Mutating a nanobody against an RNase A-like domain

The starting design is a 112-residue nanobody that lies across a helical stretch and the neighboring strands and loops of an RNase A-like domain-containing protein from Enterobacterales. What follows describes computed structures and predicted changes in binding, with nothing measured.

Target: MARHIGQTDEQMIARLGVPKAPARASTFYNIRHAELLISDALSVKGHQIESALKYMQPGSRLRLDHRFNISTGRYIDKGTTSFKKSFGLRVIIEAKKLGDKTYYIVTAYPVP

Starting nanobody: EVQLVESGGGLVQAGGSLRLSCVASGIDLSKSLLAWYRQPPGNERDWVATILGGRTAYADSVKGRFTVSRDNAKNTLYLQMNSLEPEDTATYYCWDRRKNIWGQGTLVTVSS

Computed backbone of the complex, before any changes:
């Protein structure tokens, strides 16, 4: 998550300049805003998460994509020069125990 | 049926204060993720502040000068703006996550 919080233009451009660079770099505006957006998304998807975790093997991961009509942060695509506002949020969670409905957040980041 | 209505904008001198209100009808704000955004003349909407429960987050440019709060009994979101600067001139919008809607905005003009 540190790679997605409050990053400067230079930091994100550097992430895209390496041989195994991702297709996109993204960042939340700051950690406090990120925490509120993630908390809201997990609350809204609470029943979905609980139902999925009932049958997930420990260590398996679930991708949660959540859309807003407000900006969640900033991003830049590899091979482009313009930063854009993101309106999506991706949260990756990992199951702790089969049937236990507990998990931890692996990562979260803004998406377009 | 569902509306957010901002009010409290106006003309104020630099260093002054204003309190914006966002009154909701047709929806209960008490547990929603709520935010203020502002749109300076000729620019895109920028994030200002977000509130969820008792937790708040602020854009760096307004931290320490602006306070977001909610009065559940009045179903109203507030933005207290102190130490206003000409750069704070914008139309201010409230936003509600549960219905994913914006208000129509209230104009704040800060003269130097």
């Amino acid at each position: 998550m540190a790679r997605h919080i409050g990053q400067t233009d230079e930091q994100m451009i550097a992430r895209l300049g390496v041989p195994k660079a991702p297709a996109r770099a993204s960042t939340f505006y700051n950690i406090r805003h990120a925490e509120l957006l993630i908390s809201d998304a997990l609350s809204v998807k609470g029943h979905q998460i609980e139902s999925a975790l009932k049958y997930m093997q420990p260590g398996s991961r679930l991708r949660l994509d959540h859309r807003f009509n407000i900006s969640t942060g900033r991003y830049i695509d590899k091979g482009t020069t313009s930063f854009k506002k993101s309106f999506g949020l991706r949260v990756i969670i990992e199951a702790k125990k089969l049937g236990d409905k507990t998990y931890y957040i692996v990562t979260a980041y803004p998406v377009p | 049926e569902v509306q957010l209505v901002e009010s409290g904008g106006g003309l104020v001198q630099a260093g002054g204060s204003l309190r914006l209100s966002c009154v909701a009808s047709g929806i209960d704000l008490s547990k929603s993720l709520l935010a203020w955004y502002r749109q300076p003349p000729g620019n895109e909407r920028d994030w200002v502040a977000t509130i969820l429960g008792g937790r708040t987050a602020y854009a760096d440019s307004v931290k320490g000068r602006f306070t977001v709060s909610r009065d559940n009994a009045k179903n109203t979101l507030y933005l207290q703006m102190n130490s206003l600067e000409p750069e704070d001139t914008a139309t201010y919008y409230c936003w509600d996550r549960r219905k994913n809607i914006w208000g129509q905005g209230t104009l704040v003009t800060v003269s130097s």

Numbering runs sequentially along each chain, without an antibody scheme. The nanobody's Trp47 and CDR2 residues Thr50, Leu52, Arg55 and Ala57 cover the target from Tyr29 to Asp40. In CDR3, Trp95 and Asn100 meet the target's Asn69, and Arg97 pairs with target Asp40. Framework Tyr37 rests against target Ile70, while Glu44 and Asp46 form salt bridges to target Lys85. Each variant is compared with the template, the best design so far.

The first variant, Thr50His/Tyr58Lys, ranks far worse than the starting design. It cannot be placed reliably on the target. Thr50 had hydrogen-bonded to target His33 and nestled against Leu36, where a histidine ring may be too bulky. Tyr58 had bonded to target Asn30 through its backbone. Either mutation could be responsible.

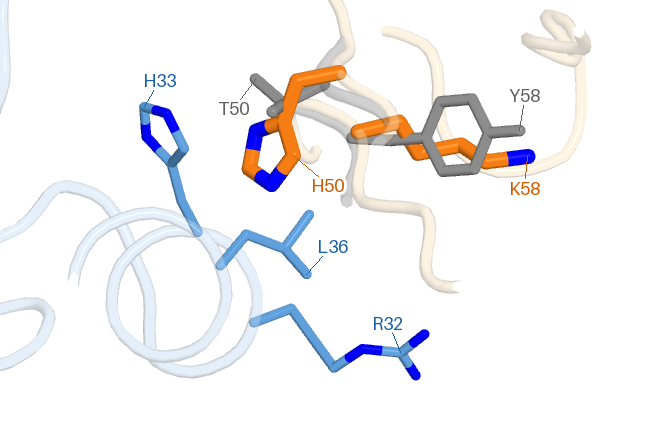
Thr50His/Tyr58Lys is overlaid on the template's pose near target Arg32, His33 and Leu36, with old side chains gray, new ones orange and target residues blue. In every panel, a dashed line is a polar contact in that particular model; the text counts only contacts that most of the models share.

For Arg98Tyr, the predicted effect is positive. Neither side chain keeps a consistent hold on the target in this CDR3. Elsewhere, Glu44 trades its salt bridge with target Lys85 for simple contact, and Arg45 loses a backbone bond to that lysine. These contacts do not explain the gain. The variant becomes the template.

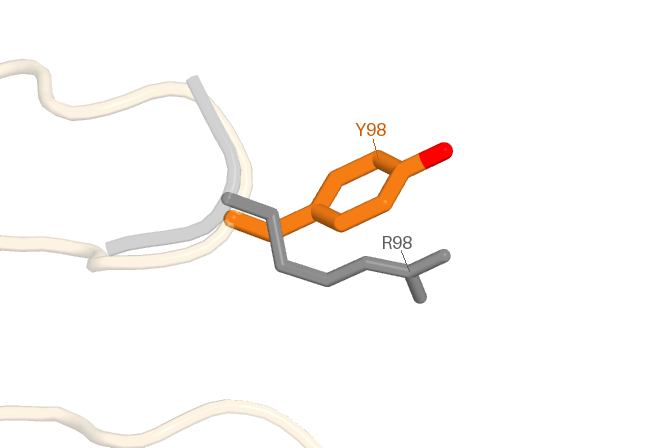
Arg98Tyr is shown with no target residue near enough to draw.

Leu52Gln/Asn100Gly is predicted to be very harmful, and its position on the target becomes uncertain. Leu52 had leaned on target Leu36, and Asn100 had made a backbone bond to target Asn69. Glutamine removes a hydrophobic contact and glycine may loosen CDR3, but their effects cannot be separated.

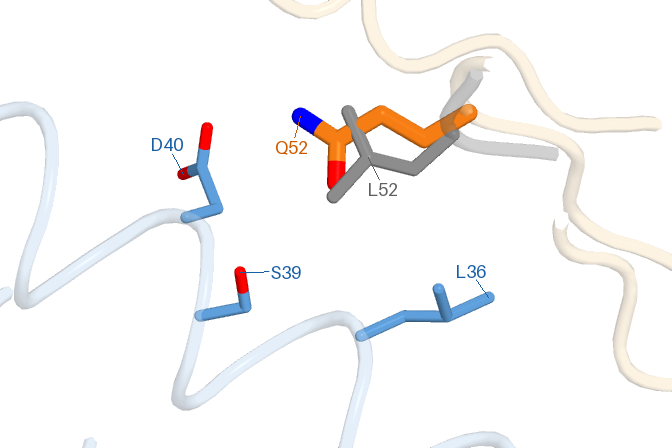
Leu52Gln is shown beside target Leu36, Ser39 and Asp40.

Thr50Glu/Leu52Pro is computed to be strongly unfavorable. Again no dependable binding geometry emerges. Both original residues touched target Leu36, and Thr50 also met His33. Glutamate would put a charge against this partly hydrophobic helix face, while proline could distort the CDR2 backbone.

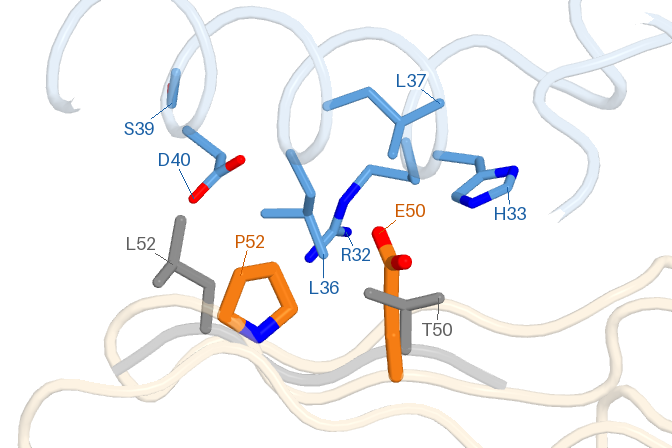
Thr50Glu/Leu52Pro is overlaid on the template's pose beside target Arg32, His33, Leu36, Leu37, Ser39 and Asp40.

Asp28Thr/Gly53Arg ranks better. Neither position, in CDR1 and CDR2 respectively, engages the target consistently before or after. The pair makes the nanobody more positive and may alter loop preferences, but no contact accounts for the result. Both mutations join the template.

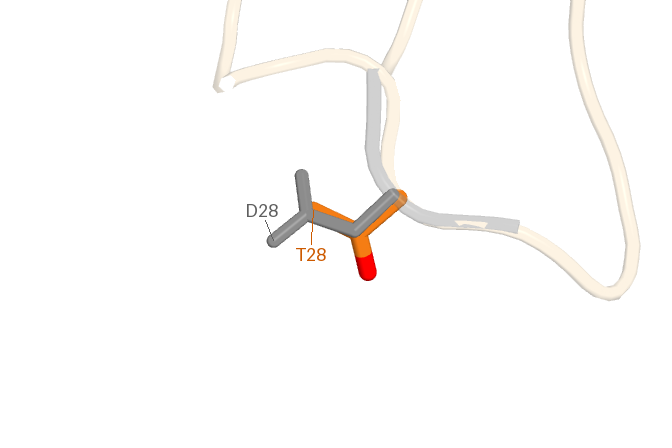
Asp28Thr is shown without any target residue in range.

Trp95Ile/Arg97Ala is predicted to be helpful. Trp95 had rested against target Phe68 and Ile70 and bonded to Asn69, whereas isoleucine only grazes that loop. Arg97 gives up its salt bridge to target Asp40 and its hydrogen bond to His66. Ala97 instead touches target Ile70 and pairs backbone to backbone with Asn69. The nanobody's Leu33 and Ala35 now reach Ile70 too, although Glu44 and Asp46 let go of target Lys85 and Asn100 loses its backbone bond.

This variant becomes the template, and in it Tyr98 lies against target Phe68 and hydrogen-bonds to Asp40, His66 and, through its backbone, Asn69. Removing two large side chains plausibly lets CDR3 settle closer and seats the tyrosine.

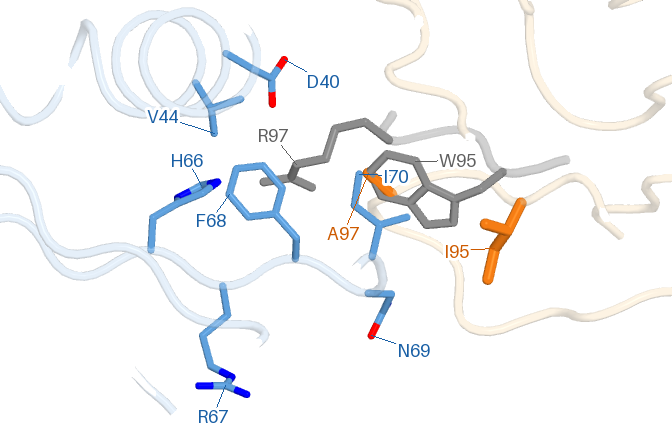
Trp95Ile/Arg97Ala is shown with target Asp40, Val44 and His66 through Ile70.

Ser30Gly leaves the ranking essentially unchanged. This CDR1 position makes no lasting contact as either residue, so the hydroxyl appears dispensable. The template keeps serine.

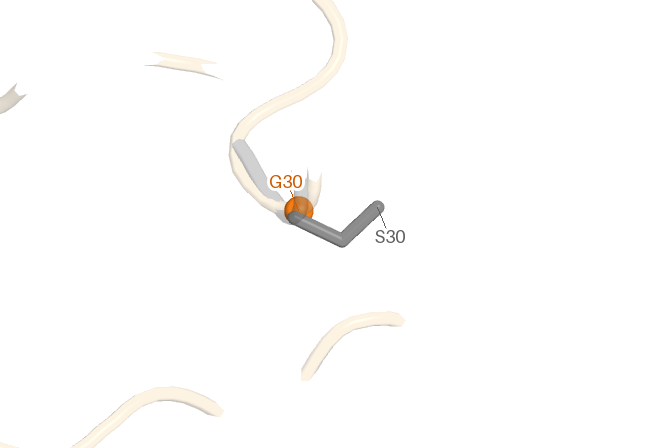
Ser30Gly is shown with no target residue close by.

The predicted effect of Arg55His/Tyr98Phe is strongly negative. His55 still touches target Leu36 but lacks arginine's hydrogen bond to Ser39. Phe98 keeps the ring contacts and adds target Val44, yet cannot hydrogen-bond to Asp40 or His66. Covering those polar groups without a partner may be costly, though the mutation at 55 could contribute.

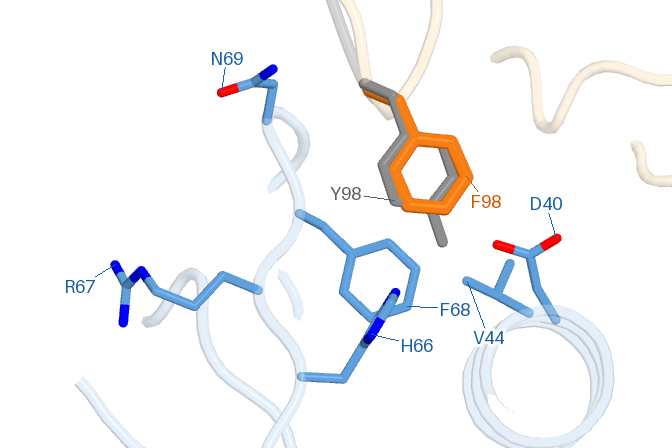
Tyr98Phe is shown among target Asp40, Val44 and His66 through Asn69.

Ala97Arg/Tyr98Arg ranks far below the template. It restores the starting residues at both positions, and Arg97 regains its salt bridge to target Asp40. However, Arg98 merely brushes target Asn69, and alanine's contact with Ile70 is gone. The ion pair seems a poor substitute for a seated tyrosine and a small neighbor.

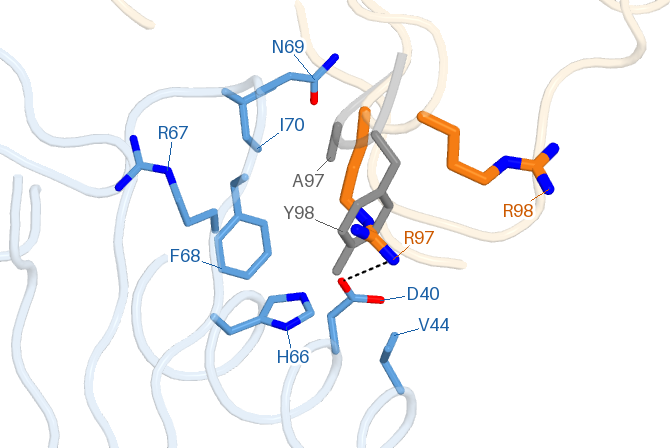
Ala97Arg/Tyr98Arg is shown with target Asp40, Val44 and His66 through Ile70.

Arg55Val/Tyr98Lys is also computed to be highly unfavorable. Valine hardly reaches target Leu36 and drops the bond to Ser39. Lys98 forms a salt bridge with target Asp40 but abandons His66 and Phe68, and the nanobody's Leu33 slips off Asp40. A flexible chain probably cannot replace the broad surface of a ring.

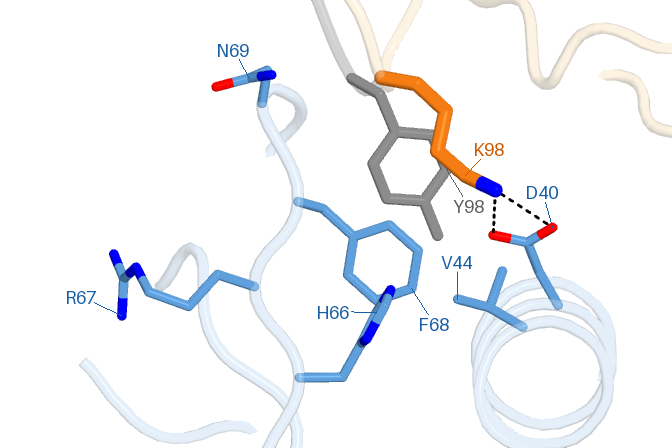
Tyr98Lys is shown near target Asp40, Val44 and His66 through Asn69.

Leu52Lys is predicted to be harmless, with no clear benefit. Leucine touches target Leu36 and Asp40, while lysine leaves Leu36 and forms a salt bridge with Asp40. The gain and loss may cancel, and the template retains leucine.

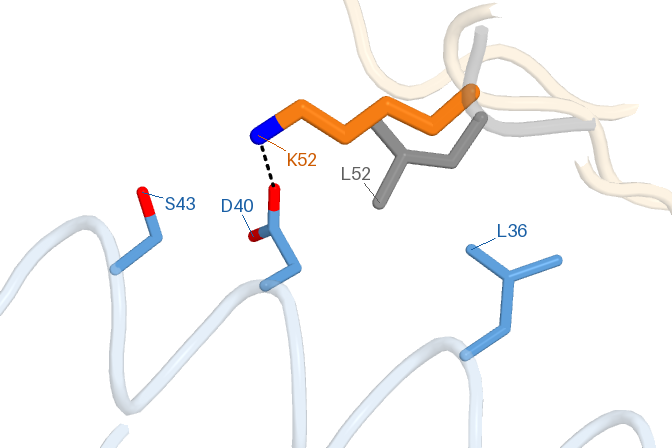
Leu52Lys is shown beside target Leu36, Asp40 and Ser43.

Ala97Phe ranks worse. The ring keeps alanine's interactions and adds contacts with target His33, Leu37 and Phe68. Ile95, Asn100 and Trp102 also gain contact with the target loop. But the nanobody's Leu33 and Ala35 lose target Ile70, and Tyr37 loses its bond to the Ser71 backbone. The extra bulk seems to wedge apart a close fit, so more contact at one position need not improve the whole.

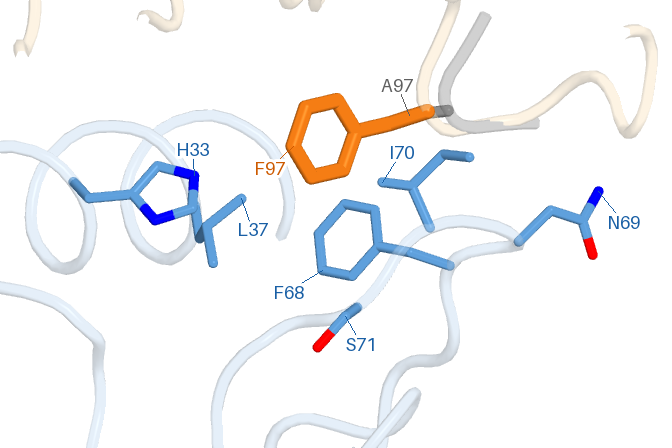
Ala97Phe is shown with target His33, Leu37 and Phe68 through Ser71.

Tyr58Leu/Ala59Tyr is computed to be neutral. Position 58 bonds to target Asn30 through its backbone, which leucine does equally well, and position 59 only skims that asparagine as either residue. Asp46 regains its salt bridge to target Lys85 without evident benefit. Neither mutation is kept.

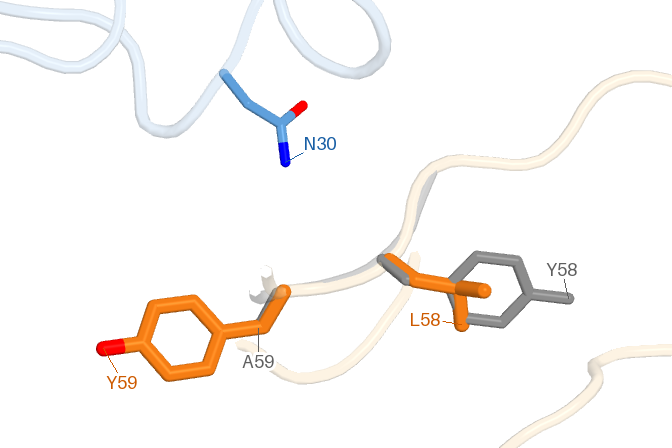
Tyr58Leu/Ala59Tyr is shown next to target Asn30.

For Asp96Glu/Tyr98Lys, the predicted effect is negative. Asp96 had lightly touched target Asn69 and Ile70, and glutamate loses even that. Lys98 retains only the backbone bond to target Asn69, and Ala97 no longer pairs with that residue's backbone. Losing the tyrosine's hold on target Asp40, His66 and Phe68 is the likelier cause.

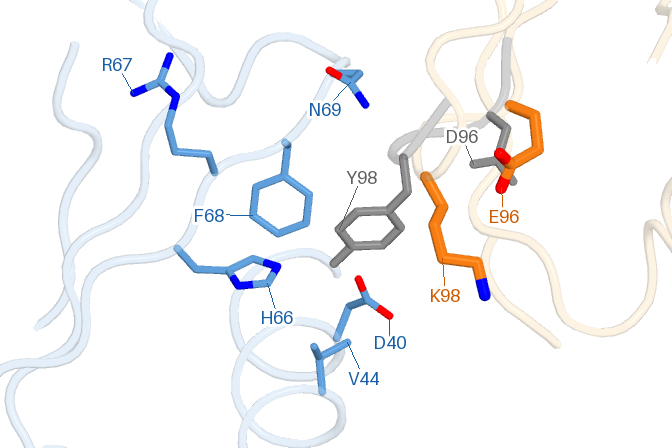
Asp96Glu/Tyr98Lys is shown with target Asp40, Val44 and His66 through Asn69.

Leu33Pro/Arg55Leu ranks about level with the template and is not adopted. In CDR1, Pro33 keeps target Asp40 but exchanges Phe68 and Ile70 for Leu36. Leu55 stays against target Leu36 without bonding to Ser39, and Tyr98 loses its backbone bond. The Ser39 bond thus looks expendable, which points toward position 98 in the earlier variants that changed both 55 and 98.

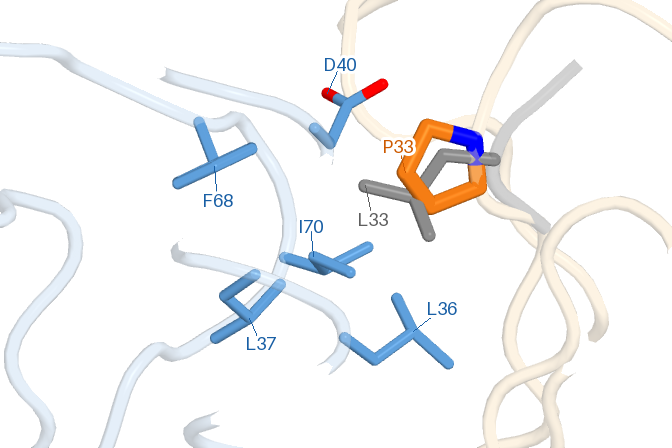
Leu33Pro is shown with target Leu36, Leu37, Asp40, Phe68 and Ile70.

Leu52Val/Asn100Asp makes little predicted difference. The shorter valine holds target Leu36 but not Asp40, and position 100 stays at the fringe of target Asn69. The nanobody's Leu33 loses target Ile70, and the Tyr98 backbone bond goes as well. These conservative changes appear tolerable, but the template stays as it is.

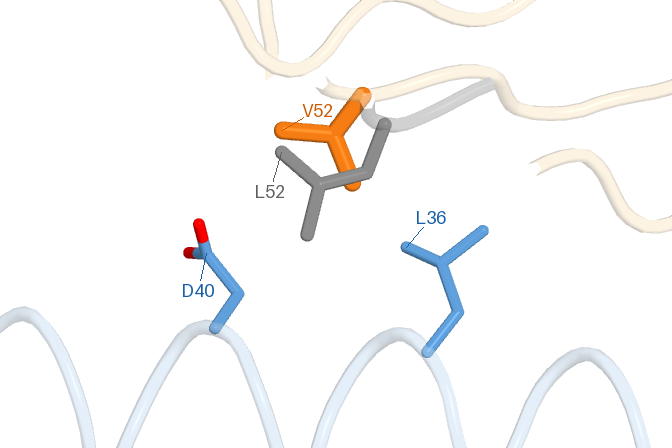
Leu52Val is shown beside target Leu36 and Asp40.

Ala97Arg/Tyr98Lys is predicted to do substantial harm. Arg97 pairs with target Asp40 but gives up Ile70, while Lys98 scarcely meets the target. New backbone bonds from Asp96 and Lys99 to target Asn69 apparently cannot compensate for the missing tyrosine.

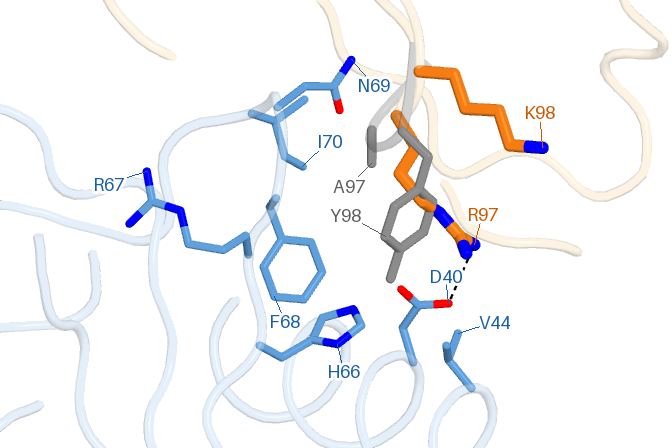
Ala97Arg/Tyr98Lys is shown with target Asp40, Val44 and His66 through Ile70.

Ala57Glu/Lys99Ser ranks much worse. Glu57 keeps alanine's contacts with target Arg32 and His33 and adds a salt bridge to Arg32. Ser99 makes a backbone bond to target Asn69, which lysine only brushed. Yet Arg55 and Tyr58 lose their bonds to target Ser39 and Asn30. The larger residue at 57 may shift CDR2 along the helix, although neither mutation is tested alone.

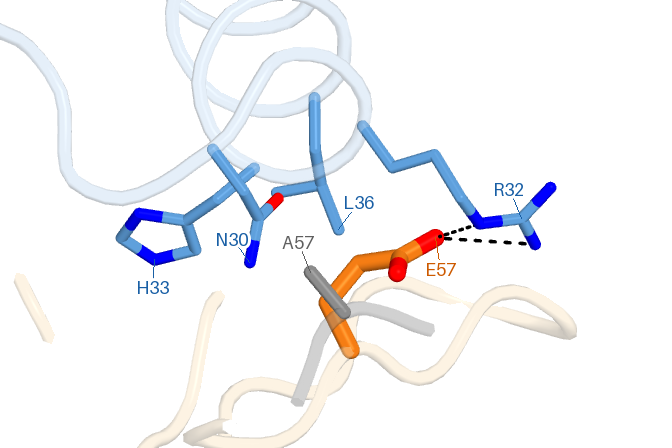
Ala57Glu is shown with target Asn30, Arg32, His33 and Leu36.

The best design overall is Asp28Thr/Gly53Arg/Trp95Ile/Arg97Ala/Arg98Tyr. It ranks far better than the starting nanobody, and its interface is modelled with confidence.

Final nanobody: EVQLVESGGGLVQAGGSLRLSCVASGITLSKSLLAWYRQPPGNERDWVATILRGRTAYADSVKGRFTVSRDNAKNTLYLQMNSLEPEDTATYYCIDAYKNIWGQGTLVTVSS

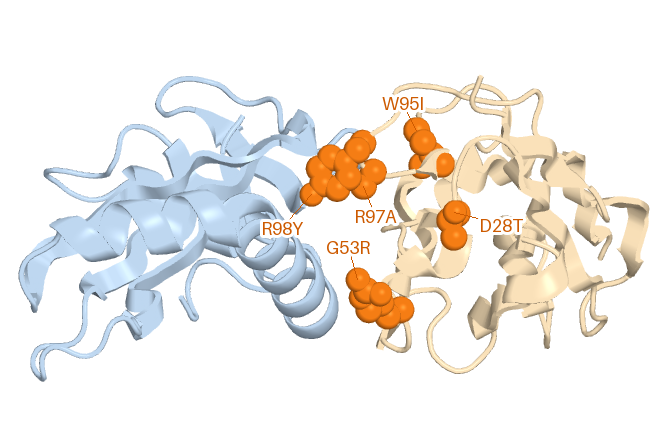
The final complex has the target in pale blue, the nanobody in pale orange and the mutated side chains as orange spheres.

Against this target, the predictions favor a compact CDR3 with tyrosine at 98, its ring against target Phe68 and its hydroxyl between Asp40 and His66. Every variant that removes this seated tyrosine ranks lower, though each carries a second mutation. Position 97 is best kept small, in the company of Ile95, so that its backbone pairs with target Asn69 while the nanobody's Leu33, Ala35 and Tyr37 gather around target Ile70.

Along the target's helix, the predictions favor keeping the small Thr50 and Ala57 against His33, on the evidence of paired mutations, with Trp47 alongside and the backbone of 58 bonded to target Asn30. There is more latitude at 52, which accepts leucine, valine or lysine, and at 55, where leucine can serve as part of a pair. The main things to avoid are bulk at 97, large or charged residues at 50 and 57, and giving up a close fit for a salt bridge, since no newly introduced ion pair with target Asp40 or Arg32 comes with a predicted gain.